The target is a Streptomyces killer toxin-like beta/gamma crystallin domain-containing protein from an unclassified Amycolatopsis. Its sequence, which may represent a single domain, is: MSIVIPVGVAEATDIVPCAGRDDFLNITVHPINDSSYEQCFANAGVHSVYNKWGNGGAMWLDKFWTGNNRVQWYGDGRWQPENPVDKWVLFSFPGHPGGVRIEQIRIL

The binder is a helical miniprotein of 86 residues, which starts as: VERMTREEKEELARLLRRLARSQKSPEVLRAARRLIREIRKIESYSEIMRRVARFQRRLGGLDLSLYQDYYRFVRRVKARLAAEAA

Co-folded model of the target and the binder:
């Protein structure tokens, strides 16, 4: 028997309002040729990073603030960095002005 | 109270200067110099690291190579603190 995950629980566990909170994982992402925006996460696990408009295109990570979480992202075929980004770190990509490819982000 | 040593504060200062230079902003560099002066007066590891976190949040983040050095630094400090608590 498959476990059925209620829709409300899945929505609550994946994306949360950032609401000025410093303890959430806060990612800044953009679809190709579009403006960056923030998404926040509060729960351990693997979270898919989608275009908020549902277009299915590639997503690019500009920076992320870990808050009270240890974090890796999946892009270019690997989970990175090998040593997860520790709590209370802003991680950025100044050598990549367009960001880096992201498909998923993990809170450990 | 877990304390950061003078030597560790100087290593952290070098990391903060690298962070500030990566932002290519005279204002961020000045803010980093102020933070470094404040850190010299603070004994507590957790208070120092809280101020470092606020600085990052407002003024700029770590890239991968800087994060690798920061990660090694934090691990060394935590290992020393754990050894002294034993």
């Amino acid at each position: 028997m498959s476990i059925v995950i209620p829709v409300g629980v899945a929505e609550a566990t994946d994306i949360v309002p950032c609401a000025g909170r410093d303890d959430f994982l806060n990612i800044t992402v953009h679809p190709i040729n579009d403006s960056s925006y923030e998404q926040c996460f509060a729960n351990a696990g693997v979270h898919s990073v989608y275009n908020k408009w549902g277009n299915g295109g590639a997503m690019w990570l500009d920076k992320f603030w870990t808050g009270n979480n240890r974090v890796q992202w999946y892009g270019d075929g690997r989970w990175q960095p090998e040593n997860p980004v520790d709590k209370w770190v802003l991680f950025s990509f100044p050598g990549h002005p367009g960001g880096v490819r992201i498909e998923q982000i993990r809170i450990l | 109270v877990e304390r950061m040593t003078r030597e560790e504060k100087e290593e952290l200062a070098r990391l903060l200067r690298r962070l500030a230079r990566s932002q290519k902003s005279p204002e961020v560099l000045r803010a980093a110099r102020r933070l470094i002066r404040e850190i010299r007066k603070i004994e507590s590891y957790s208070e120092i690291m809280r101020r470092v976190a606020r600085f990052q949040r407002r003024l700029g983040g770590l890239d991968l190579s800087l994060y690798q050095d920061y990660y090694r630094f934090v691990r060394r400090v935590k290992a020393r603190l754990a050894a002294e608590a034993a």

The site on the target consists mostly of loops: the stretch from Pro81 to Pro94, together with Asp22 and the strand residue Trp65. The binder meets it with helix 3, helix 4 and the loop between them. All structures and binding effects described here, however plausible, are computed and not measured. Each design is made from, and compared with, the best so far, called the parent.

The first design carries p.Gly61Asp + p.Leu62Ala + p.Tyr71Arg, and the predicted effect on affinity is strongly detrimental. In the parent, the backbone of loop residues Gly61 and Leu62 hydrogen-bonds to target Ser92, with Leu62 also bonding to Leu90, while Tyr71 in helix 4 rests against target Asn83. The variant cannot be placed reliably, so no single mutation can be blamed.

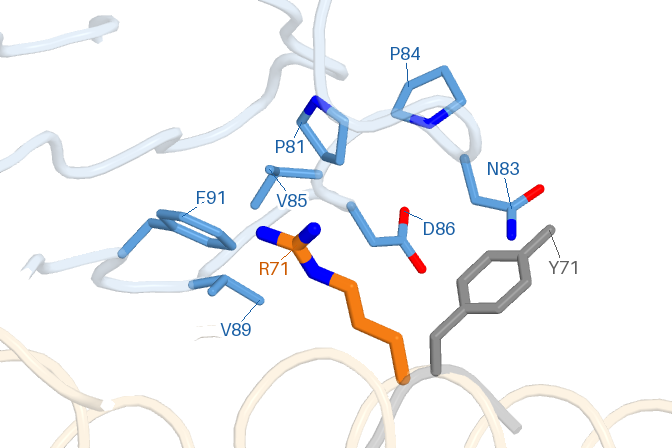
Binder p.Tyr71Arg is overlaid on the parent's pose near target Asn83 and Asp86, with the old side chain gray, the new one orange and target residues blue. Each close-up shows one of several predicted models, with close polar atoms joined by dashes; the text counts only contacts that most of the models share.

With p.Arg57Gln + p.Gly61Leu + p.Tyr67Arg, binding is expected to fall far below the parent's. Arg57 in helix 3 normally forms a salt bridge with target Asp22, which neutral glutamine cannot do. Tyr67 in helix 4 lies against target Pro84, Val85, Val89 and Phe91, a nonpolar patch that probably suits arginine poorly. No dependable complex emerges to test either explanation.

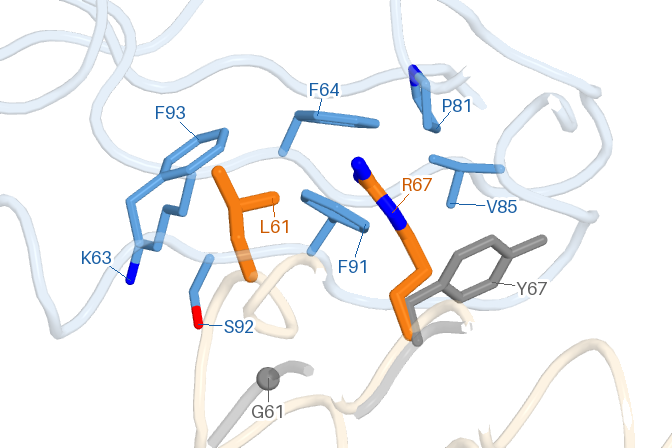
Binder p.Tyr67Arg and p.Gly61Leu are set on the parent's pose beside target Val85, Phe91 and Ser92.

As a variant of the parent, p.Leu64Phe + p.Tyr67Gly + p.Lys78Trp is predicted to be a much weaker binder. All three mutations lie in helix 4. They enlarge the residue touching target Phe91, delete the tyrosine that hydrogen-bonds to the backbone of target Pro84 and Asp86, and remove the charge paired with Asp86. Glycine may also loosen the helix, though the resulting geometry is uncertain.

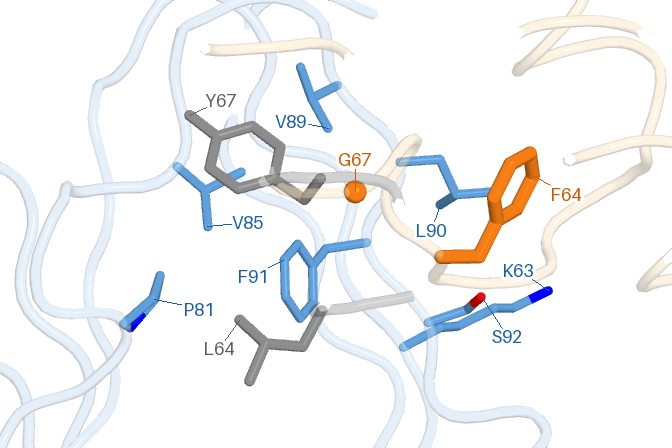
Binder p.Tyr67Gly and p.Leu64Phe appear on the parent's pose with target Val85, Val89 and Phe91.

The computed effect of p.Gln56Leu + p.Arg57Ile + p.Leu64Met on affinity is severely detrimental. In helix 3, hydrocarbon side chains can replace neither the hydrogen bond from Gln56 to the backbone of target Leu90 nor the salt bridge to target Asp22. Without a trustworthy pose, these losses cannot be separated from the change beside target Phe91.

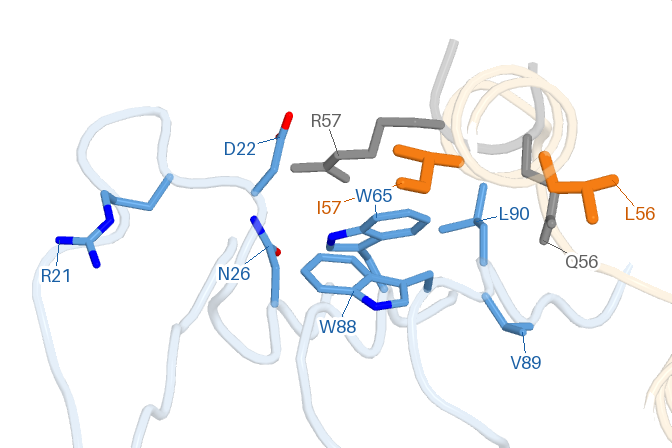
Binder p.Arg57Ile and p.Gln56Leu are superimposed on the parent's pose near target Asp22, Trp65 and Leu90.

Once p.Gln56Leu + p.Arg57Leu + p.Gly60Phe is introduced, binding is expected to decrease sharply. The same polar groups disappear from helix 3, and a loop glycine that only grazes target Leu90 acquires a large ring. This could restrict the turn out of the helix, but the model settles on no clear binding mode.

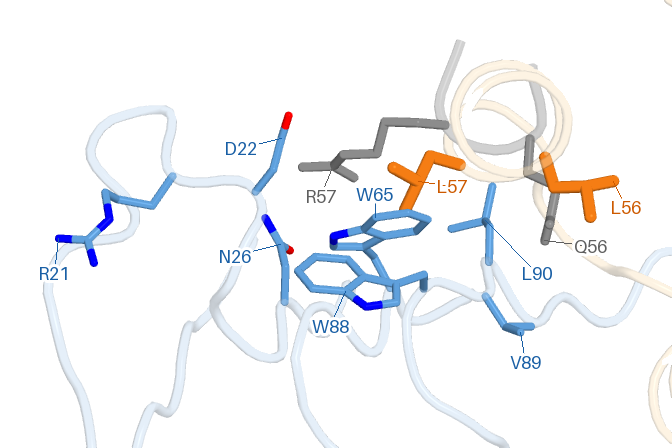
Binder p.Arg57Leu and p.Gln56Leu are drawn on the parent's pose with target Asp22, Trp65 and Leu90.

The single mutation p.Leu62Tyr gives a far weaker predicted binder. The parent's leucine touches target Val89 while its backbone pairs with that of target Leu90 and Ser92. The variant finds no convincing placement, perhaps because a rigid aromatic ring is hard to accommodate where the two backbones approach so closely.

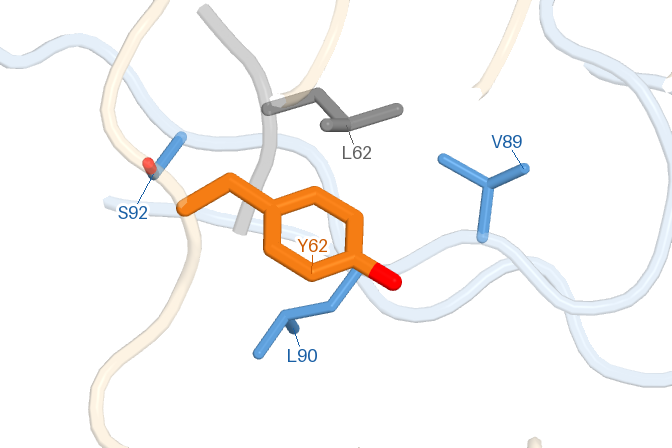
Binder p.Leu62Tyr is shown with target Val89, Leu90 and Ser92.

For p.Leu62Met, the predicted effect on affinity is beneficial. Methionine gives up the contact with target Val89 but retains the backbone pairing with Leu90 and Ser92, and binder Gln56 gains a hydrogen bond to the backbone of target Trp88. A flexible, unbranched chain may let this region settle better than leucine or tyrosine does. This design becomes the parent.

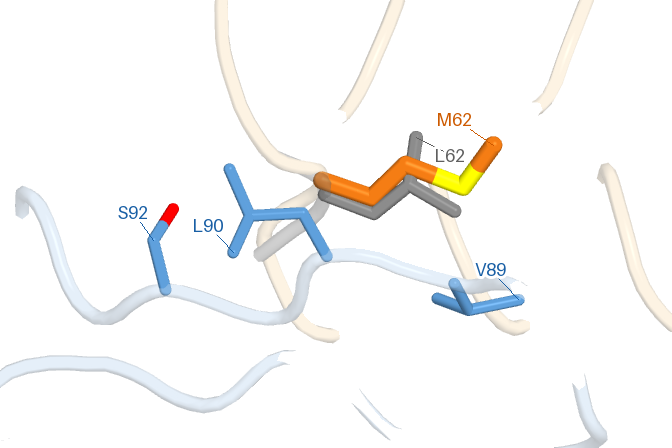
Binder p.Leu62Met is shown beside target Val89, Leu90 and Ser92.

With p.Glu27Arg, binding is expected to stay about level with the parent's. Neither side chain at this helix 2 position makes a lasting contact with the target, which is consistent with the charge reversal mattering little. The mutation is not kept.

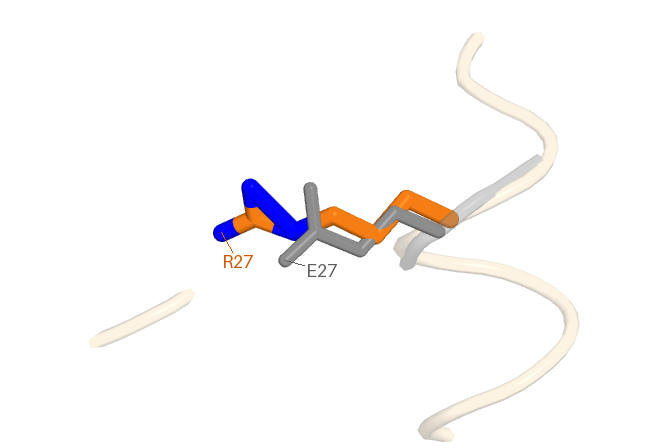
Binder p.Glu27Arg is shown with no target residue close enough to draw.

The p.Gln23Ala variant is modelled as a much weaker binder than the parent. This helix 1 position has no steady target contact before or after, yet the hydrogen bond to target Ser92 shifts from the backbone of binder Gly61 to Gly60. An indirect effect on the loop is possible, but the contacts do not explain so large a loss.

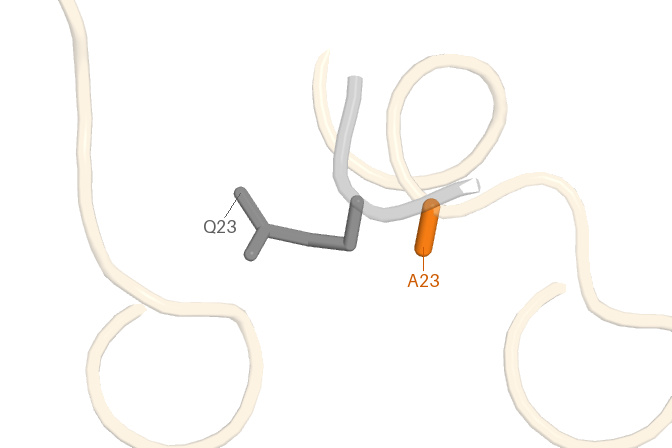
Binder p.Gln23Ala appears without any nearby target residue.

The expected effect of p.Glu27Arg + p.Gln56Met + p.Tyr71His on affinity is strongly detrimental. Methionine lacks the amide that bonds to the backbone of target Trp88 and Leu90, and histidine offers target Asn83 a smaller ring. Since p.Glu27Arg alone changes little, suspicion falls on the other two mutations, although there is no reliable pose to distinguish them.

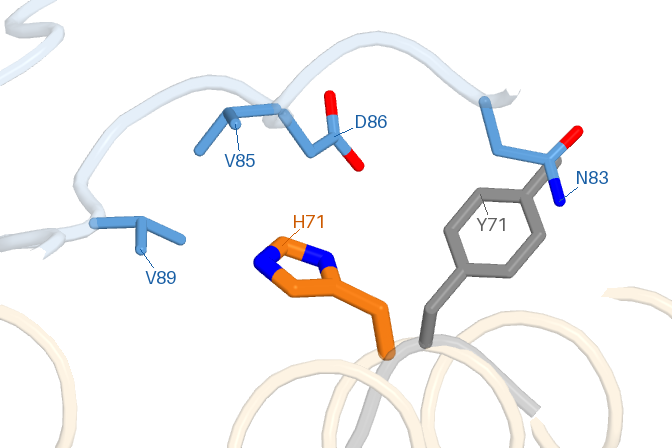
Binder p.Tyr71His is overlaid on the parent's pose near target Asn83, Val85 and Asp86.

Once p.Arg57Ser is made, predicted binding decreases greatly. Serine still touches target Trp65, and binder Gln56 picks up a contact with target Val89, but the salt bridge to target Asp22 is gone. This isolated mutation suggests that the position needs length, positive charge or both.

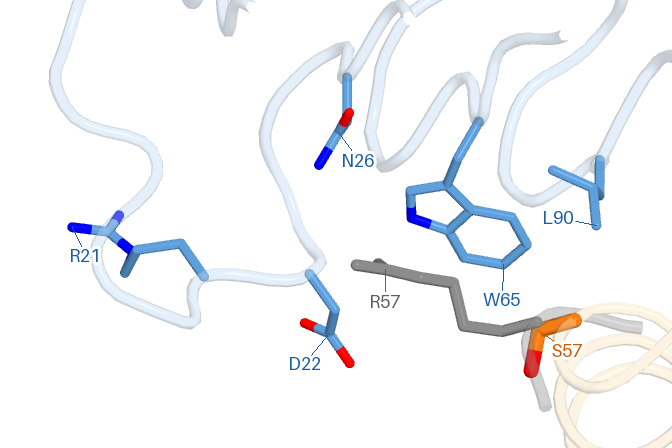
Binder p.Arg57Ser is shown with target Asp22 and Trp65.

As a variant of the parent, p.Leu29Ile + p.Leu64Glu + p.Tyr71Arg is computed to bind far more weakly. Binder Glu64 still meets target Phe91, binder Arg71 still meets target Asn83, and position 29 in helix 2 stays out of the interface. The contacts therefore leave the loss unexplained.

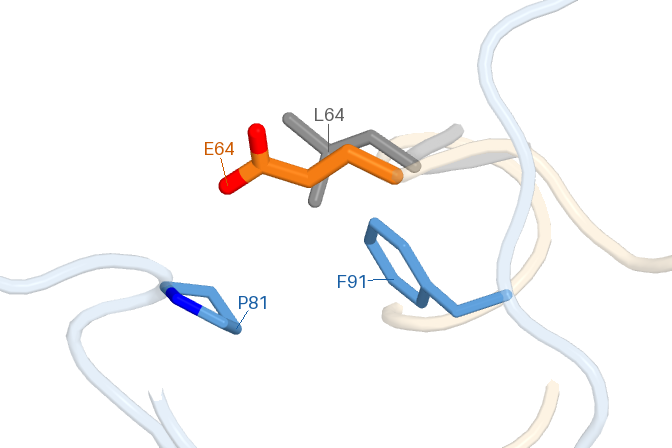
Binder p.Leu64Glu is shown with target Pro81 and Phe91.

For p.Gln56Ala + p.Asp63Tyr + p.Tyr67Lys, the modelled effect on affinity is heavily detrimental. Alanine cannot make the side-chain hydrogen bonds of Gln56, the loop residue against target Pro94 grows bulkier, and lysine brings a charge to the patch around target Val89 and Phe91. Any of these could contribute, and the arrangement of the complex is unresolved.

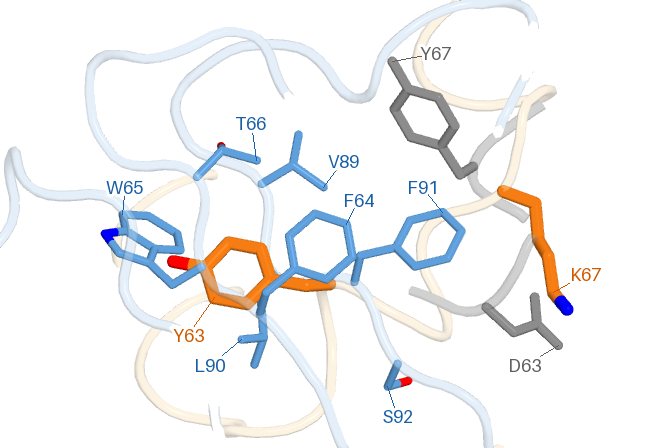
Binder p.Tyr67Lys and p.Asp63Tyr are set on the parent's pose near target Val89, Phe91 and Ser92.

With p.Leu59Tyr + p.Leu64Glu + p.Arg75Gln, binding is expected to increase. Glu64 keeps the contact with target Phe91, presumably through its methylene groups, and binder Gln56 now also leans on target Val89. Positions 59 in helix 3 and 75 in helix 4 make no steady target contact in either form.

Credit cannot be assigned among the three, but Glu64 is evidently tolerated here, which suggests that its earlier poor showing involves p.Leu29Ile or p.Tyr71Arg. All three mutations pass into the new parent.

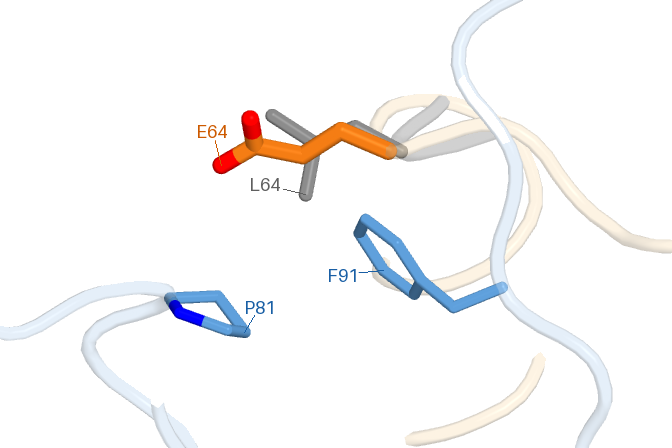
Binder p.Leu64Glu appears beside target Pro81 and Phe91.

The p.Val74Gln variant is predicted to be about as effective a binder as the parent. The valine in helix 4 only brushes target Asp86, and glutamine forms no persistent contact despite its longer, polar side chain. The parent is retained.

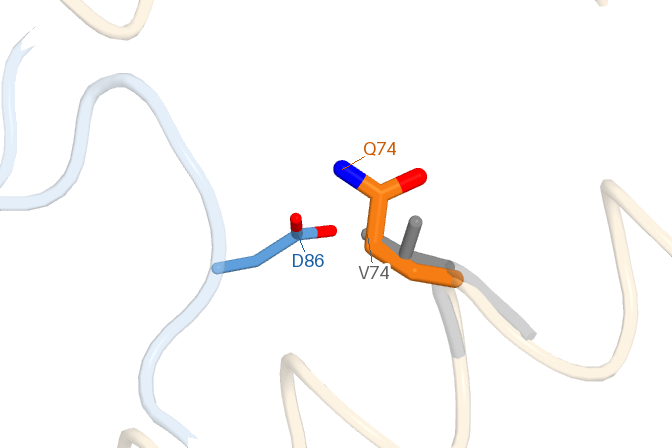
Binder p.Val74Gln is shown with target Asp86.

From p.Lys24Gly + p.Gln56Met + p.Arg57Lys, essentially no effect on affinity is expected. Met56 keeps the contact with target Val89 but loses the hydrogen bonds to Trp88 and Leu90, and binder Met62 loses a backbone bond to target Ser92. Lys57 stays against target Trp65, loop position 24 remains outside the interface, and binder Ala53 gains a contact with target Trp88. Packing may offset the lost bonds, so the amide of Gln56 appears dispensable in this setting. The parent stays.

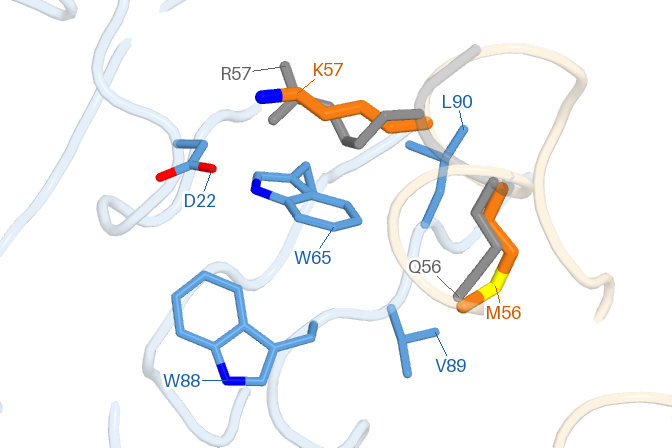
Binder p.Gln56Met and p.Arg57Lys are shown with target Trp65, Trp88, Val89 and Leu90.

Once p.Gln56Phe + p.Arg57Val + p.Tyr67Arg is introduced, binding is expected to drop steeply. Phenylalanine cannot reproduce the glutamine's hydrogen bonds, valine offers target Trp65 a short, uncharged chain, and arginine again replaces the ring on the target's nonpolar patch. No credible pose is available to apportion the loss.

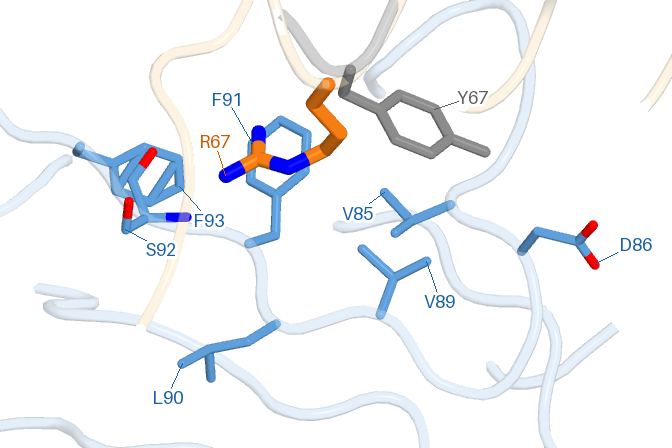
Binder p.Tyr67Arg is drawn on the parent's pose with target Val85, Asp86, Val89 and Phe91.

On its own, p.Arg57Lys gives a predicted binder roughly equal to the parent, which is kept. In this parent, Arg57 lies against target Trp65 without a steady salt bridge to Asp22, and lysine does the same. Together with the serine result, this suggests that a long, positive side chain matters more than arginine's particular geometry.

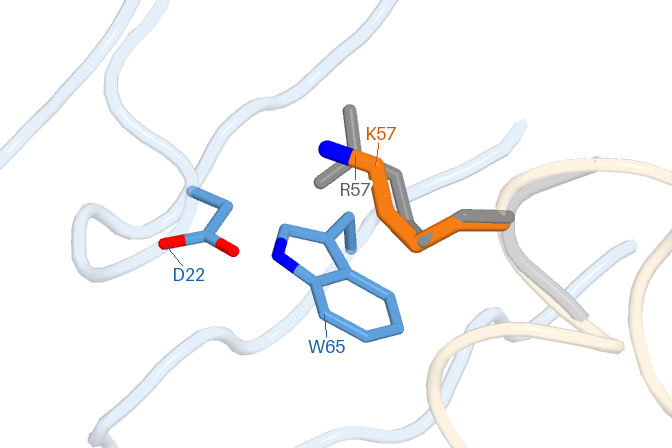
Binder p.Arg57Lys is shown beside target Asp22 and Trp65.

The best design overall carries p.Leu59Tyr + p.Leu62Met + p.Leu64Glu + p.Arg75Gln. It is predicted to bind far better than the starting design, with a confidently modelled interface, and its sequence is: VERMTREEKEELARLLRRLARSQKSPEVLRAARRLIREIRKIESYSEIMRRVARFQRRYGGMDESLYQDYYRFVQRVKARLAAEAA

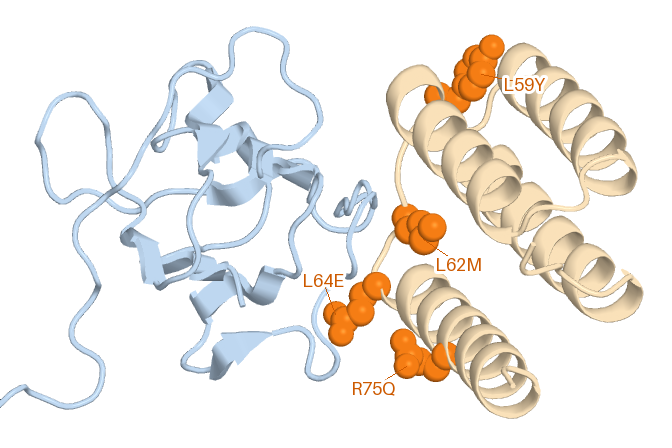
The final complex shows the target in pale blue and the binder in pale orange, with side chains that differ from the start as orange spheres.

The predictions favor a binder that hydrogen-bonds to the target's exposed loop backbone and covers the nonpolar side chains beside it. Binder positions 61 and 62 supply backbone bonds in the region of target Leu90 and Ser92, with glycine retained at 61 and methionine preferred at 62. Binder Tyr67 combines bonds to the backbone of target Pro84 and Asp86 with packing against Val85, Val89 and Phe91. Position 57 favors arginine or lysine against target Trp65. Position 56 suits glutamine, although methionine is tolerated in one combination, and position 64 accepts leucine or glutamate against target Phe91. Binder Asp63, Tyr71 and Lys78 complete the interface at target Pro94, Asn83 and Asp86, respectively.

The clearest things to avoid in the binder are tyrosine at 62, serine at 57 and, despite its lack of target contact, alanine at 23. Every design that replaces Gly61, Tyr67 or Tyr71 is also predicted to bind far worse, so keeping them is prudent, although none is tested alone.